Designing a minibinder against a LuxR family regulator

The target is a two-component transcriptional regulator of the LuxR family, from Burkholderiales, and the sequence may be one domain of it.

Target: MLRALQNHPTGNGIVPDAEPSPLSARETEILHLLAKGMSFNEIGEILTISPHTVTAHIKKIYRKLQVHSRGEAVYEASQMGLLHN

Starting binder: SSLRAQLEAQEQQIIDDIQIHLMFREEGRRRVREAERLLREAERSGASPDEVRRARQQLEDEIDMFERTERALVANRRALAEVRAALAALAAQ

This is the structural model for those sequences.
């Protein structure tokens, strides 16, 4: 239907559930592995998903956190309390 | 682990980051073009000054994000070359 259009460009204005958590459970798992220094291939092996799927999740993570690198993502996630030791 | 192993891990992390930046580059061009179009529509339609200001701010934000991605890509390509040179120097010892 038109679900992709409704979810993509206007998340702030159309979706009434504003950010109970910025990341999905899978995105959070991937973020933790990124923070450990894992490569995309290693993350895919650990989670039993393809490297292309890992990359797609990382793109979503970076967009949600408004960051452009692994270092920025880890730092921002730490500041937001998304990394659990 | 050895210096070689550390450099190889760094190389892979840089390669991974370049892949992400290339994906963002394509989307960034699209986002800037769309923000430009929306600003022109607001100006042409006689939208309120506040609406025009918000559209202009959105365009400026998209341009900034695109330029930050481009700078990151350039920096990572340079870093990759440096890491590969260091690996080559170790192999020559």
């Amino acid at each position: 239907m038109l679900r992709a259009l409704q979810n993509h460009p206007t998340g702030n204005g159309i979706v009434p559930d504003a950010e109970p958590s910025p990341l999905s459970a899978r995105e959070t798992e991937i973020l933790h592995l990124l923070a450990k220094g894992m490569s995309f291939n290693e993350i895919g092996e650990i989670l039993t998903i393809s490297p292309h799927t890992v990359t797609a999740h990382i793109k979503k993570i970076y967009r949600k956190l408004q960051v452009h690198s692994r270092g920025e993502a880890v730092y921002e996630a730490s500041q937001m309390g998304l990394l659990h030791n | 682990s050895s210096l070689r192993a550390q450099l190889e891990a760094q190389e892979q992390q840089i390669i991974d980051d370049i892949q992400i930046h290339l994906m963002f580059r394509e989307e960034g061009r699209r986002r800037v073009r769309e923000a430009e179009r929306l600003l022109r529509e607001a100006e042409r339609s006689g939208a309120s000054p506040d609406e025009v200001r918000r559209a202009r701010q959105q365009l400026e934000d998209e341009i900034d994000m695109f330029e930050r991605t481009e700078r990151a890509l350039v920096a990572n390509r340079r870093a990759l070359a440096e890491v590969r040179a260091a690996l080559a120097a170790l192999a020559a010892q």

Every structure and binding effect described here comes from calculation rather than experiment.

What happens if the starting binder, our baseline, takes the swaps E27V/R68F? E27, on its first helix, forms salt bridges with target K59 and R63, while R68, on its second, grazes target H68. The variant is predicted to bind worse and has no reliable placement on the target. Losing an acid that faces basic side chains is a plausible cause, but the swaps cannot be separated.

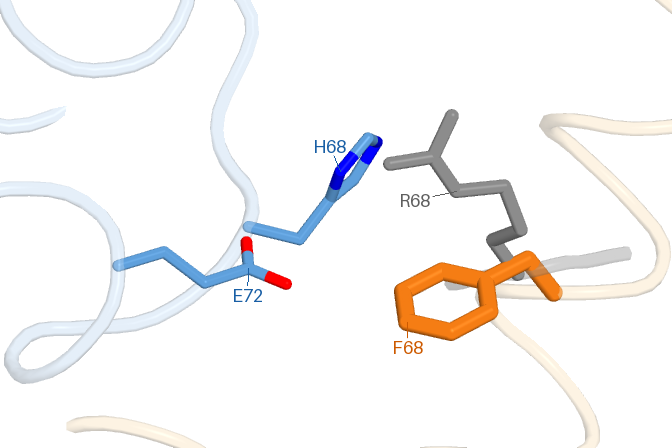
R68F near target H68 and E72, with the variant laid onto the earlier pose, the old side chain gray, the new one orange and target residues blue. Each close-up shows one of several predicted models, with close polar atoms joined by dashes; only those that persist from model to model count as bonds in the text.

What does Q13A do? Binder Q13, on the first helix, hydrogen-bonds to the backbone of the target's loop residue G37 and rests against R70. Predicted affinity is about unchanged, so the baseline stays. Alanine only brushes R70 and the pose shifts, suggesting that the bond to G37 is dispensable.

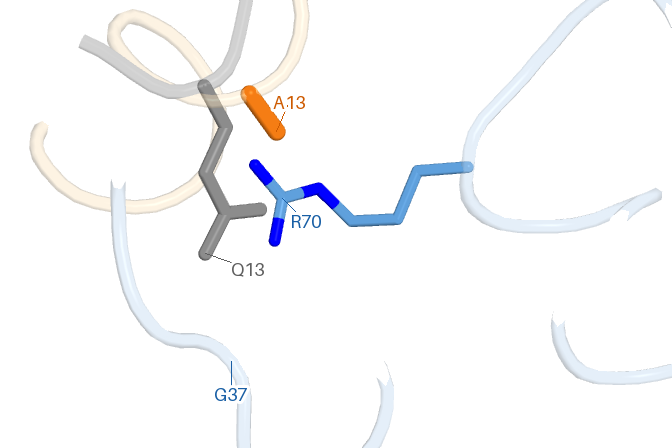
Q13A beside target G37 and R70.

How about D17Y, one helical turn along? Binder D17 makes only glancing contact with target Y62 and R70. The calculation disfavors the swap and finds no dependable binding arrangement. Tyrosine may be too bulky here, or the negative charge near R70 may matter more than the light contact implies.

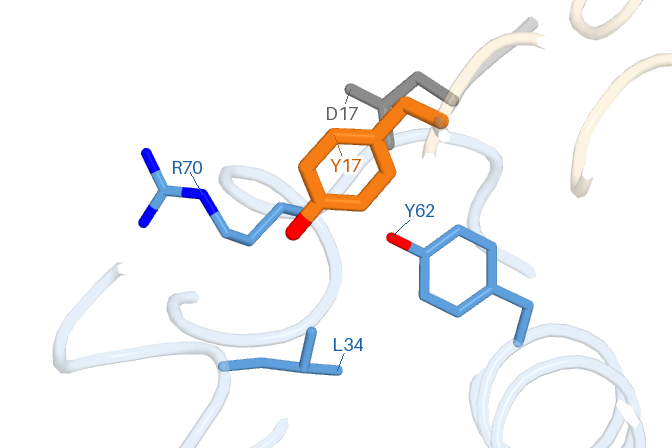
D17Y with target L34, Y62 and R70.

How does D16A/I20H fare? Binder D16 lies against target F40, hydrogen-bonds to its backbone and forms a salt bridge with R70. Binder I20 nestles among target F40, T55, I58 and Y62. This variant scores below the baseline, with its position on the target uncertain. Either swap could be responsible: alanine gives up the polar anchor, and histidine brings a polar ring into a largely nonpolar patch.

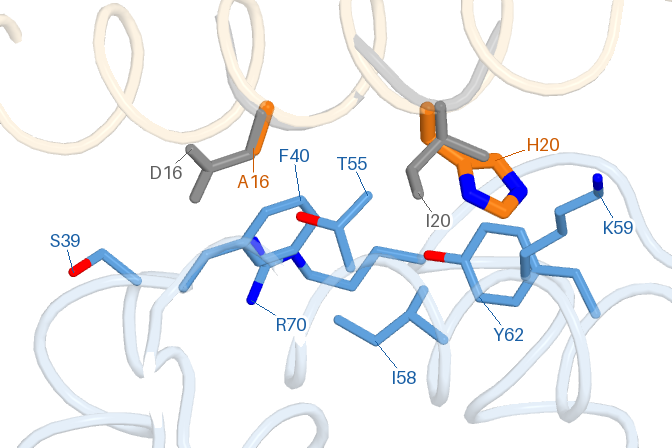
D16A/I20H laid onto the earlier pose, with target residues including F40, I58, Y62 and R70.

What should we expect from Q13S/E27Q? Binder Q13 reaches target G37 and R70, and E27 pairs with target K59 and R63. Predicted affinity decreases, and the model cannot place the binder with confidence. Since alanine is tolerated at 13, suspicion falls on E27Q, which keeps roughly the shape of glutamate but removes its charge.

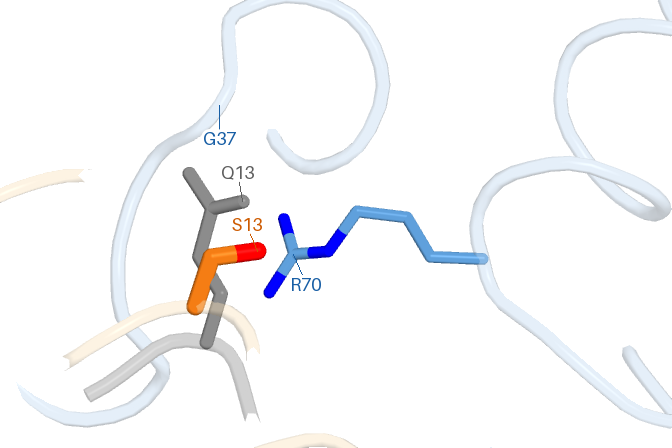
Q13S near target G37 and R70.

What comes of D16E/H21N? Binder D16 holds target F40 and R70, while H21, also on the first helix, hydrogen-bonds to the backbone of target H68. Predicted affinity increases greatly, and this variant becomes the baseline. E16 keeps the aspartate's interactions and also touches target S39. N21 keeps its backbone bond and now nestles against H68. Nearby, binder D17 gains hydrogen bonds to target Y62 and the backbone of R70, plus contact with S69, while Q13 loses its bond to G37. A longer acid and a smaller amide may together let the helix seat better, though neither swap can claim the credit alone.

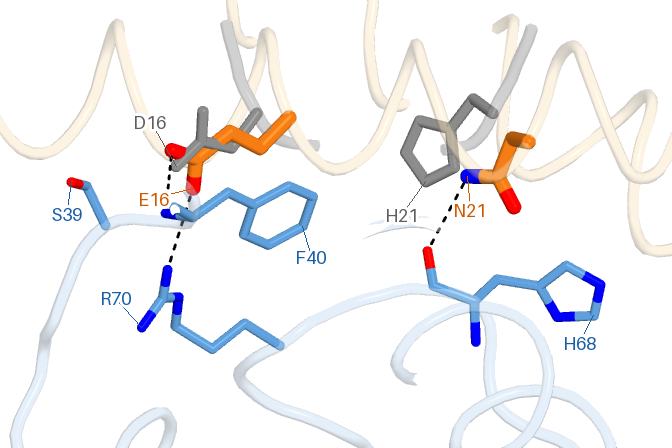
D16E/H21N with target S39, F40, H68 and R70.

Where does I20F take us? In the new baseline, binder I20 sits against target F40, I58, K59 and Y62. The swap is predicted to be harmful. The ring keeps those neighbors and reaches T55, and binder E62 and M65 pick up target R63. However, binder D17 trades its hydrogen bonds and its contact with S69 for a salt bridge to R70. The larger side chain probably nudges the helix out of its seat, so extra contacts need not mean a better fit.

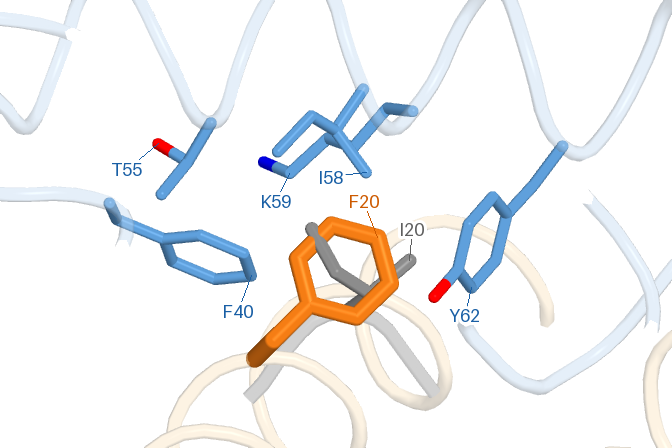
I20F among target F40, T55, I58, K59 and Y62.

What about M65F, on the second helix? Binder M65 only skims target R63 and H68. The variant is predicted to bind better and takes over as the baseline, carrying D16E/H21N with it. F65 lies against target R63, Q66 and H68 and makes a backbone hydrogen bond to H68. Around it, binder E62 gains a salt bridge with R63, R68 a hydrogen bond to Q66, and T69 a backbone hydrogen bond to H68. The broad, rigid ring seems to give the second helix a foothold on the target's loop that flexible methionine does not.

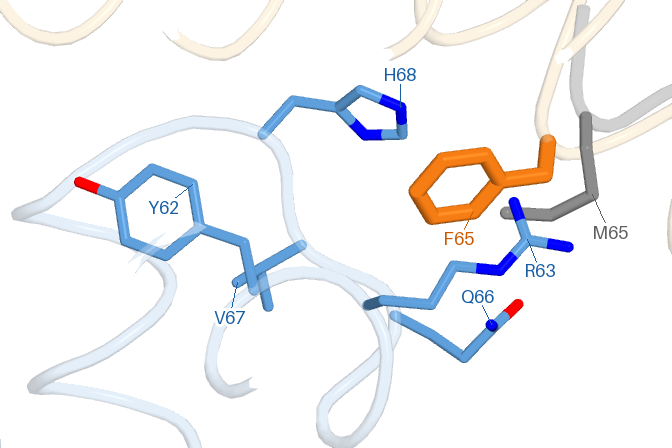
M65F with target Y62, R63, Q66, V67 and H68.

What is the effect of I20L/T69Y? Binder I20 now contacts target F40, T55, I58, K59 and Y62, while T69, on the second helix, rests on target H68 and hydrogen-bonds to it. The variant scores far below the baseline, and no trustworthy pose emerges. Leucine branches differently from isoleucine and may fit the patch poorly, while tyrosine may crowd H68. We cannot apportion the blame.

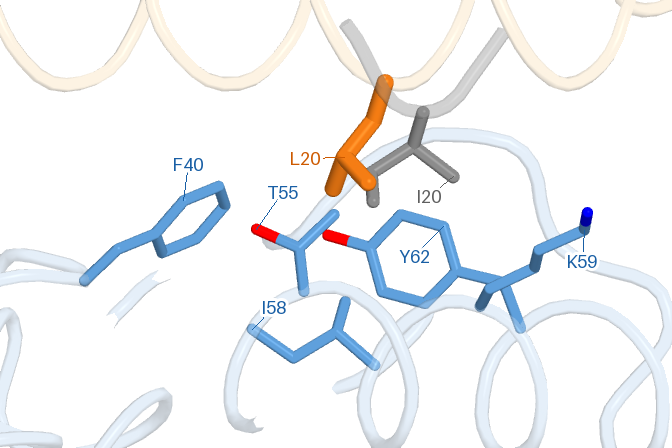
I20L among target F40, T55, I58, K59 and Y62.

What if we try F65S? Binder F65 covers target R63, Q66 and H68. Predicted affinity decreases. Serine makes no lasting contact with the target, binder R31 and E62 lose their contact and salt bridge with R63, and binder R68 loses its bond to the backbone of Q66. This supports the idea that the ring steadies its neighbors.

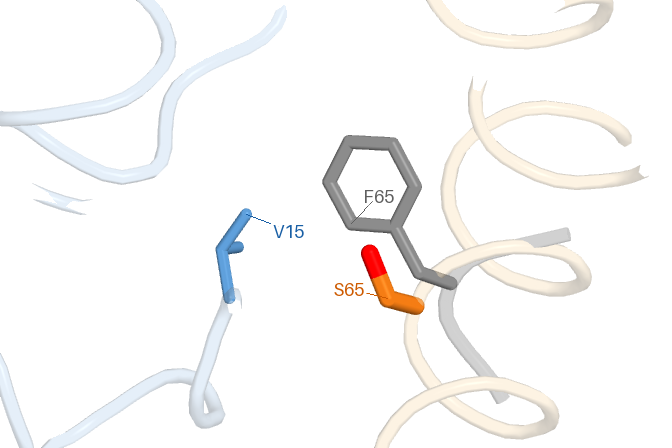
F65S near target V15, with the old binder laid onto the new pose.

What does Q13S do by itself? In this baseline, binder Q13 simply leans on target R70. The swap is predicted to be harmless but no improvement, and it is not kept. Serine hydrogen-bonds to R70, apparently an even trade. This points again to E27Q as the trouble in the earlier pair, although the baseline has changed since then.

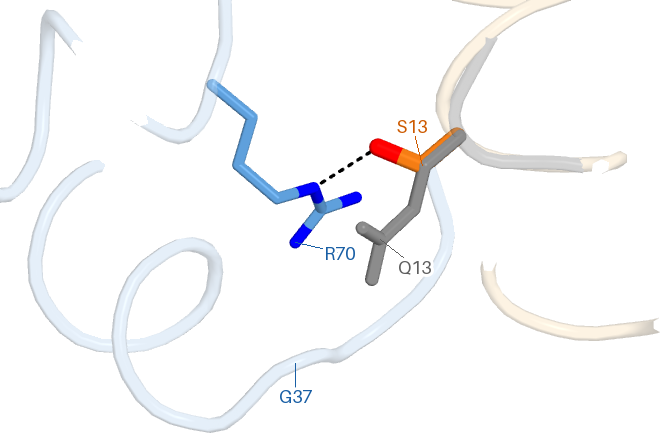
Q13S with target G37 and R70.

How does the design respond to D64N? Binder D64, on the second helix, has no consistent partner on the target. The variant scores level with the baseline, which stays. Asparagine finds no partner either, so the charge here probably matters little to the interface.

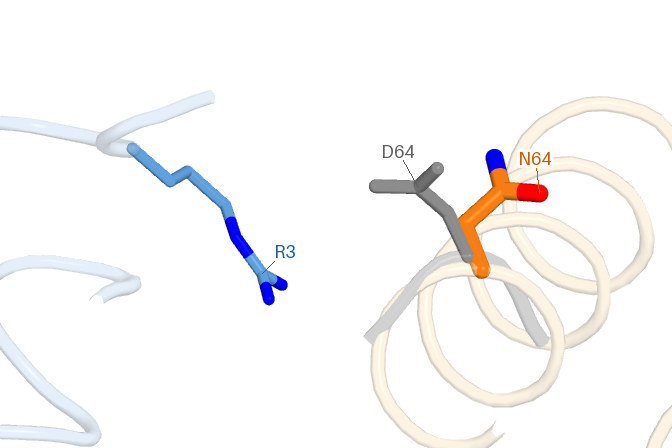
D64N with target R3.

What follows from E62D? Binder E62, on the same helix, forms a salt bridge with target R63. Predicted affinity hardly moves, and the baseline is retained. The shorter aspartate no longer engages the target, so this bridge seems to contribute little, perhaps because water competes well for such charges.

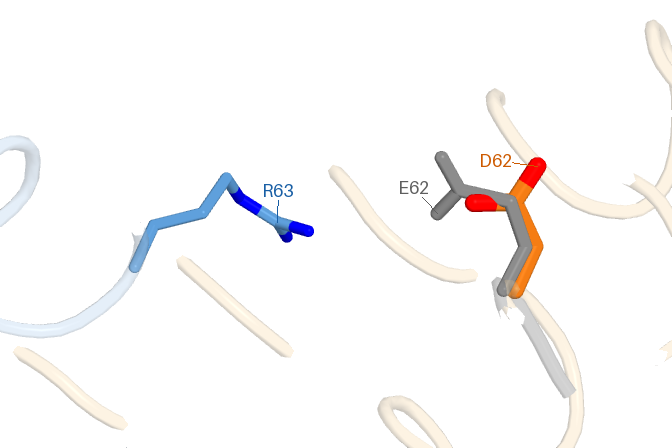
E62D beside target R63.

And what of F65D? The binder's ring lies against target R63, Q66 and H68. The calculation disfavors this variant. Aspartate does form a salt bridge with R63, but the ring's other contacts vanish, and binder R31, E62 and R68 lose the same interactions as with serine. A charge pair appears to be a poor substitute for broad surface contact here.

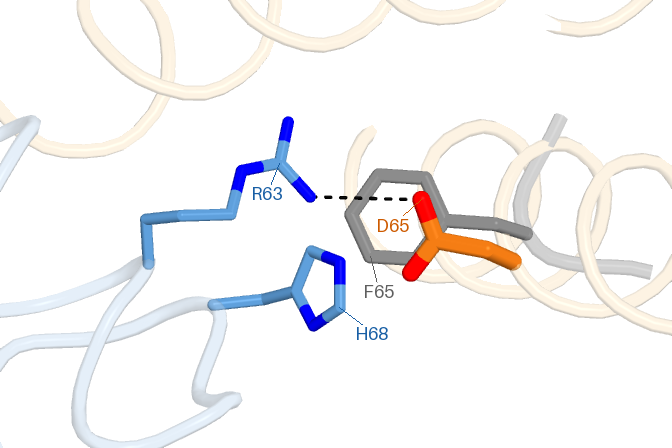
F65D with target R63 and H68, the old binder laid onto the new pose.

How does F65M/T69I compare? Binder F65 and T69 both lie against target H68 and hydrogen-bond to it, and F65 also meets R63 and Q66. The variant is predicted to bind much worse. Methionine has no persistent contact, and isoleucine, lacking threonine's hydroxyl, only grazes H68. Binder R31 and E62 leave R63, and a new hydrogen bond from N21 to H68 does not compensate. Methionine is already known to score below phenylalanine here, and losing the threonine may add to the cost.

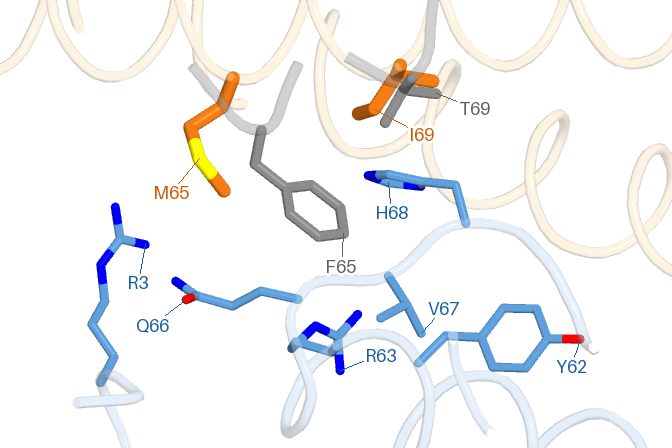
F65M/T69I with target residues including R63, Q66, V67 and H68.

What do we get from E27K/A72L? Binder E27 now pairs with target K59 alone, and A72, on the second helix, touches target H68. Together the swaps are predicted to be harmful. Lysine has no stable partner, and although leucine still touches H68, binder T69 loses its close fit there and R68 loses a hydrogen bond to Q66. A positive charge near K59 and extra bulk near H68 are both plausible causes.

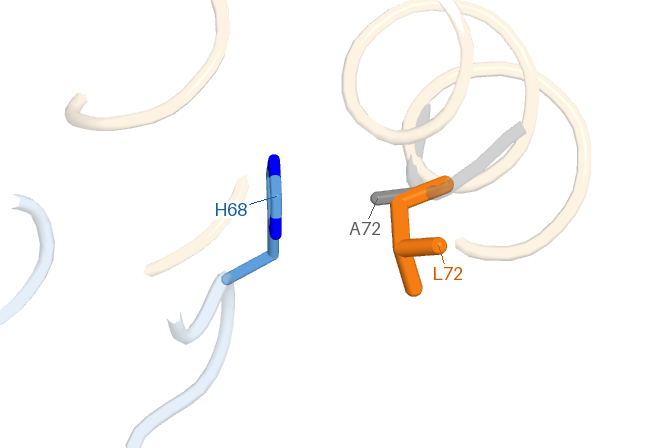
A72L against target H68.

What happens with I20V/D64E? Binder I20 contacts target F40, T55, I58, K59 and Y62, whereas D64 has no regular contact. Predicted affinity stays about the same, and the baseline stands. Valine keeps F40, K59 and Y62 but gives up T55 and I58, E64 finds no partner, and binder T69 loses its close fit with target H68. Valine branches at the same carbon as isoleucine, which may be why a smaller side chain is tolerated.

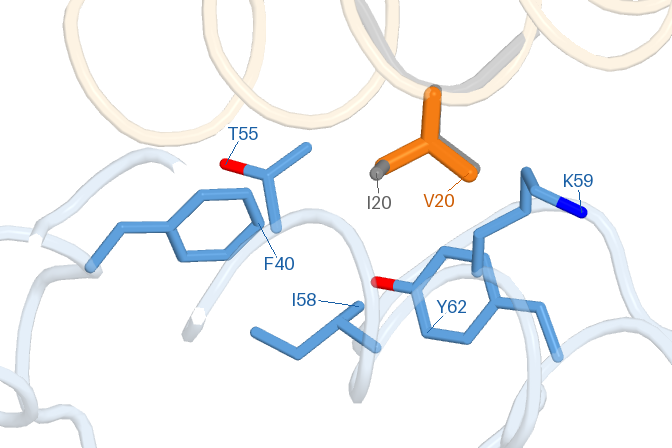
I20V among target F40, T55, I58, K59 and Y62.

The best design overall carries D16E/H21N/M65F. It is predicted to bind far better than the starting binder, and its interface is modelled with confidence.

Final binder: SSLRAQLEAQEQQIIEDIQINLMFREEGRRRVREAERLLREAERSGASPDEVRRARQQLEDEIDFFERTERALVANRRALAEVRAALAALAAQ

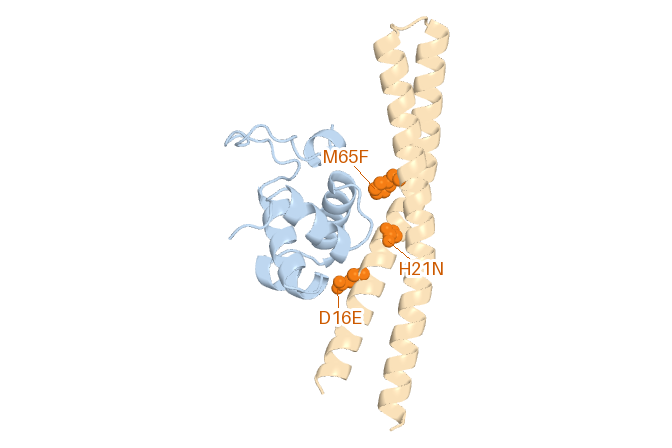
The whole final complex, with the target pale blue, the binder pale orange and side chains that differ from the start as orange spheres.

What, then, does this target want from a binder? On the first helix, the predictions favor a compact, branched, nonpolar side chain at 20, isoleucine or possibly valine, facing the patch around target F40 and Y62. Binder M23 and F24 extend that contact across T55, K59, Y62 and R63, though neither is varied here. Glutamate at 16 and asparagine at 21 are favored as a pair, bonding to the backbones of target F40 and H68, with aspartate at 17 reaching Y62 and R70. An acid at 27, facing K59, looks worth keeping, although the evidence comes only from paired swaps.

On the second helix, the predictions favor phenylalanine at 65, against target R63, Q66 and H68, and probably small residues beside H68, such as threonine at 69 and alanine at 72. Binder positions 13, 62 and 64 tolerate the modest changes tried. The calculations argue against large rings at 17 or 20, against a small or flexible side chain at 65, and against giving up that ring for a salt bridge.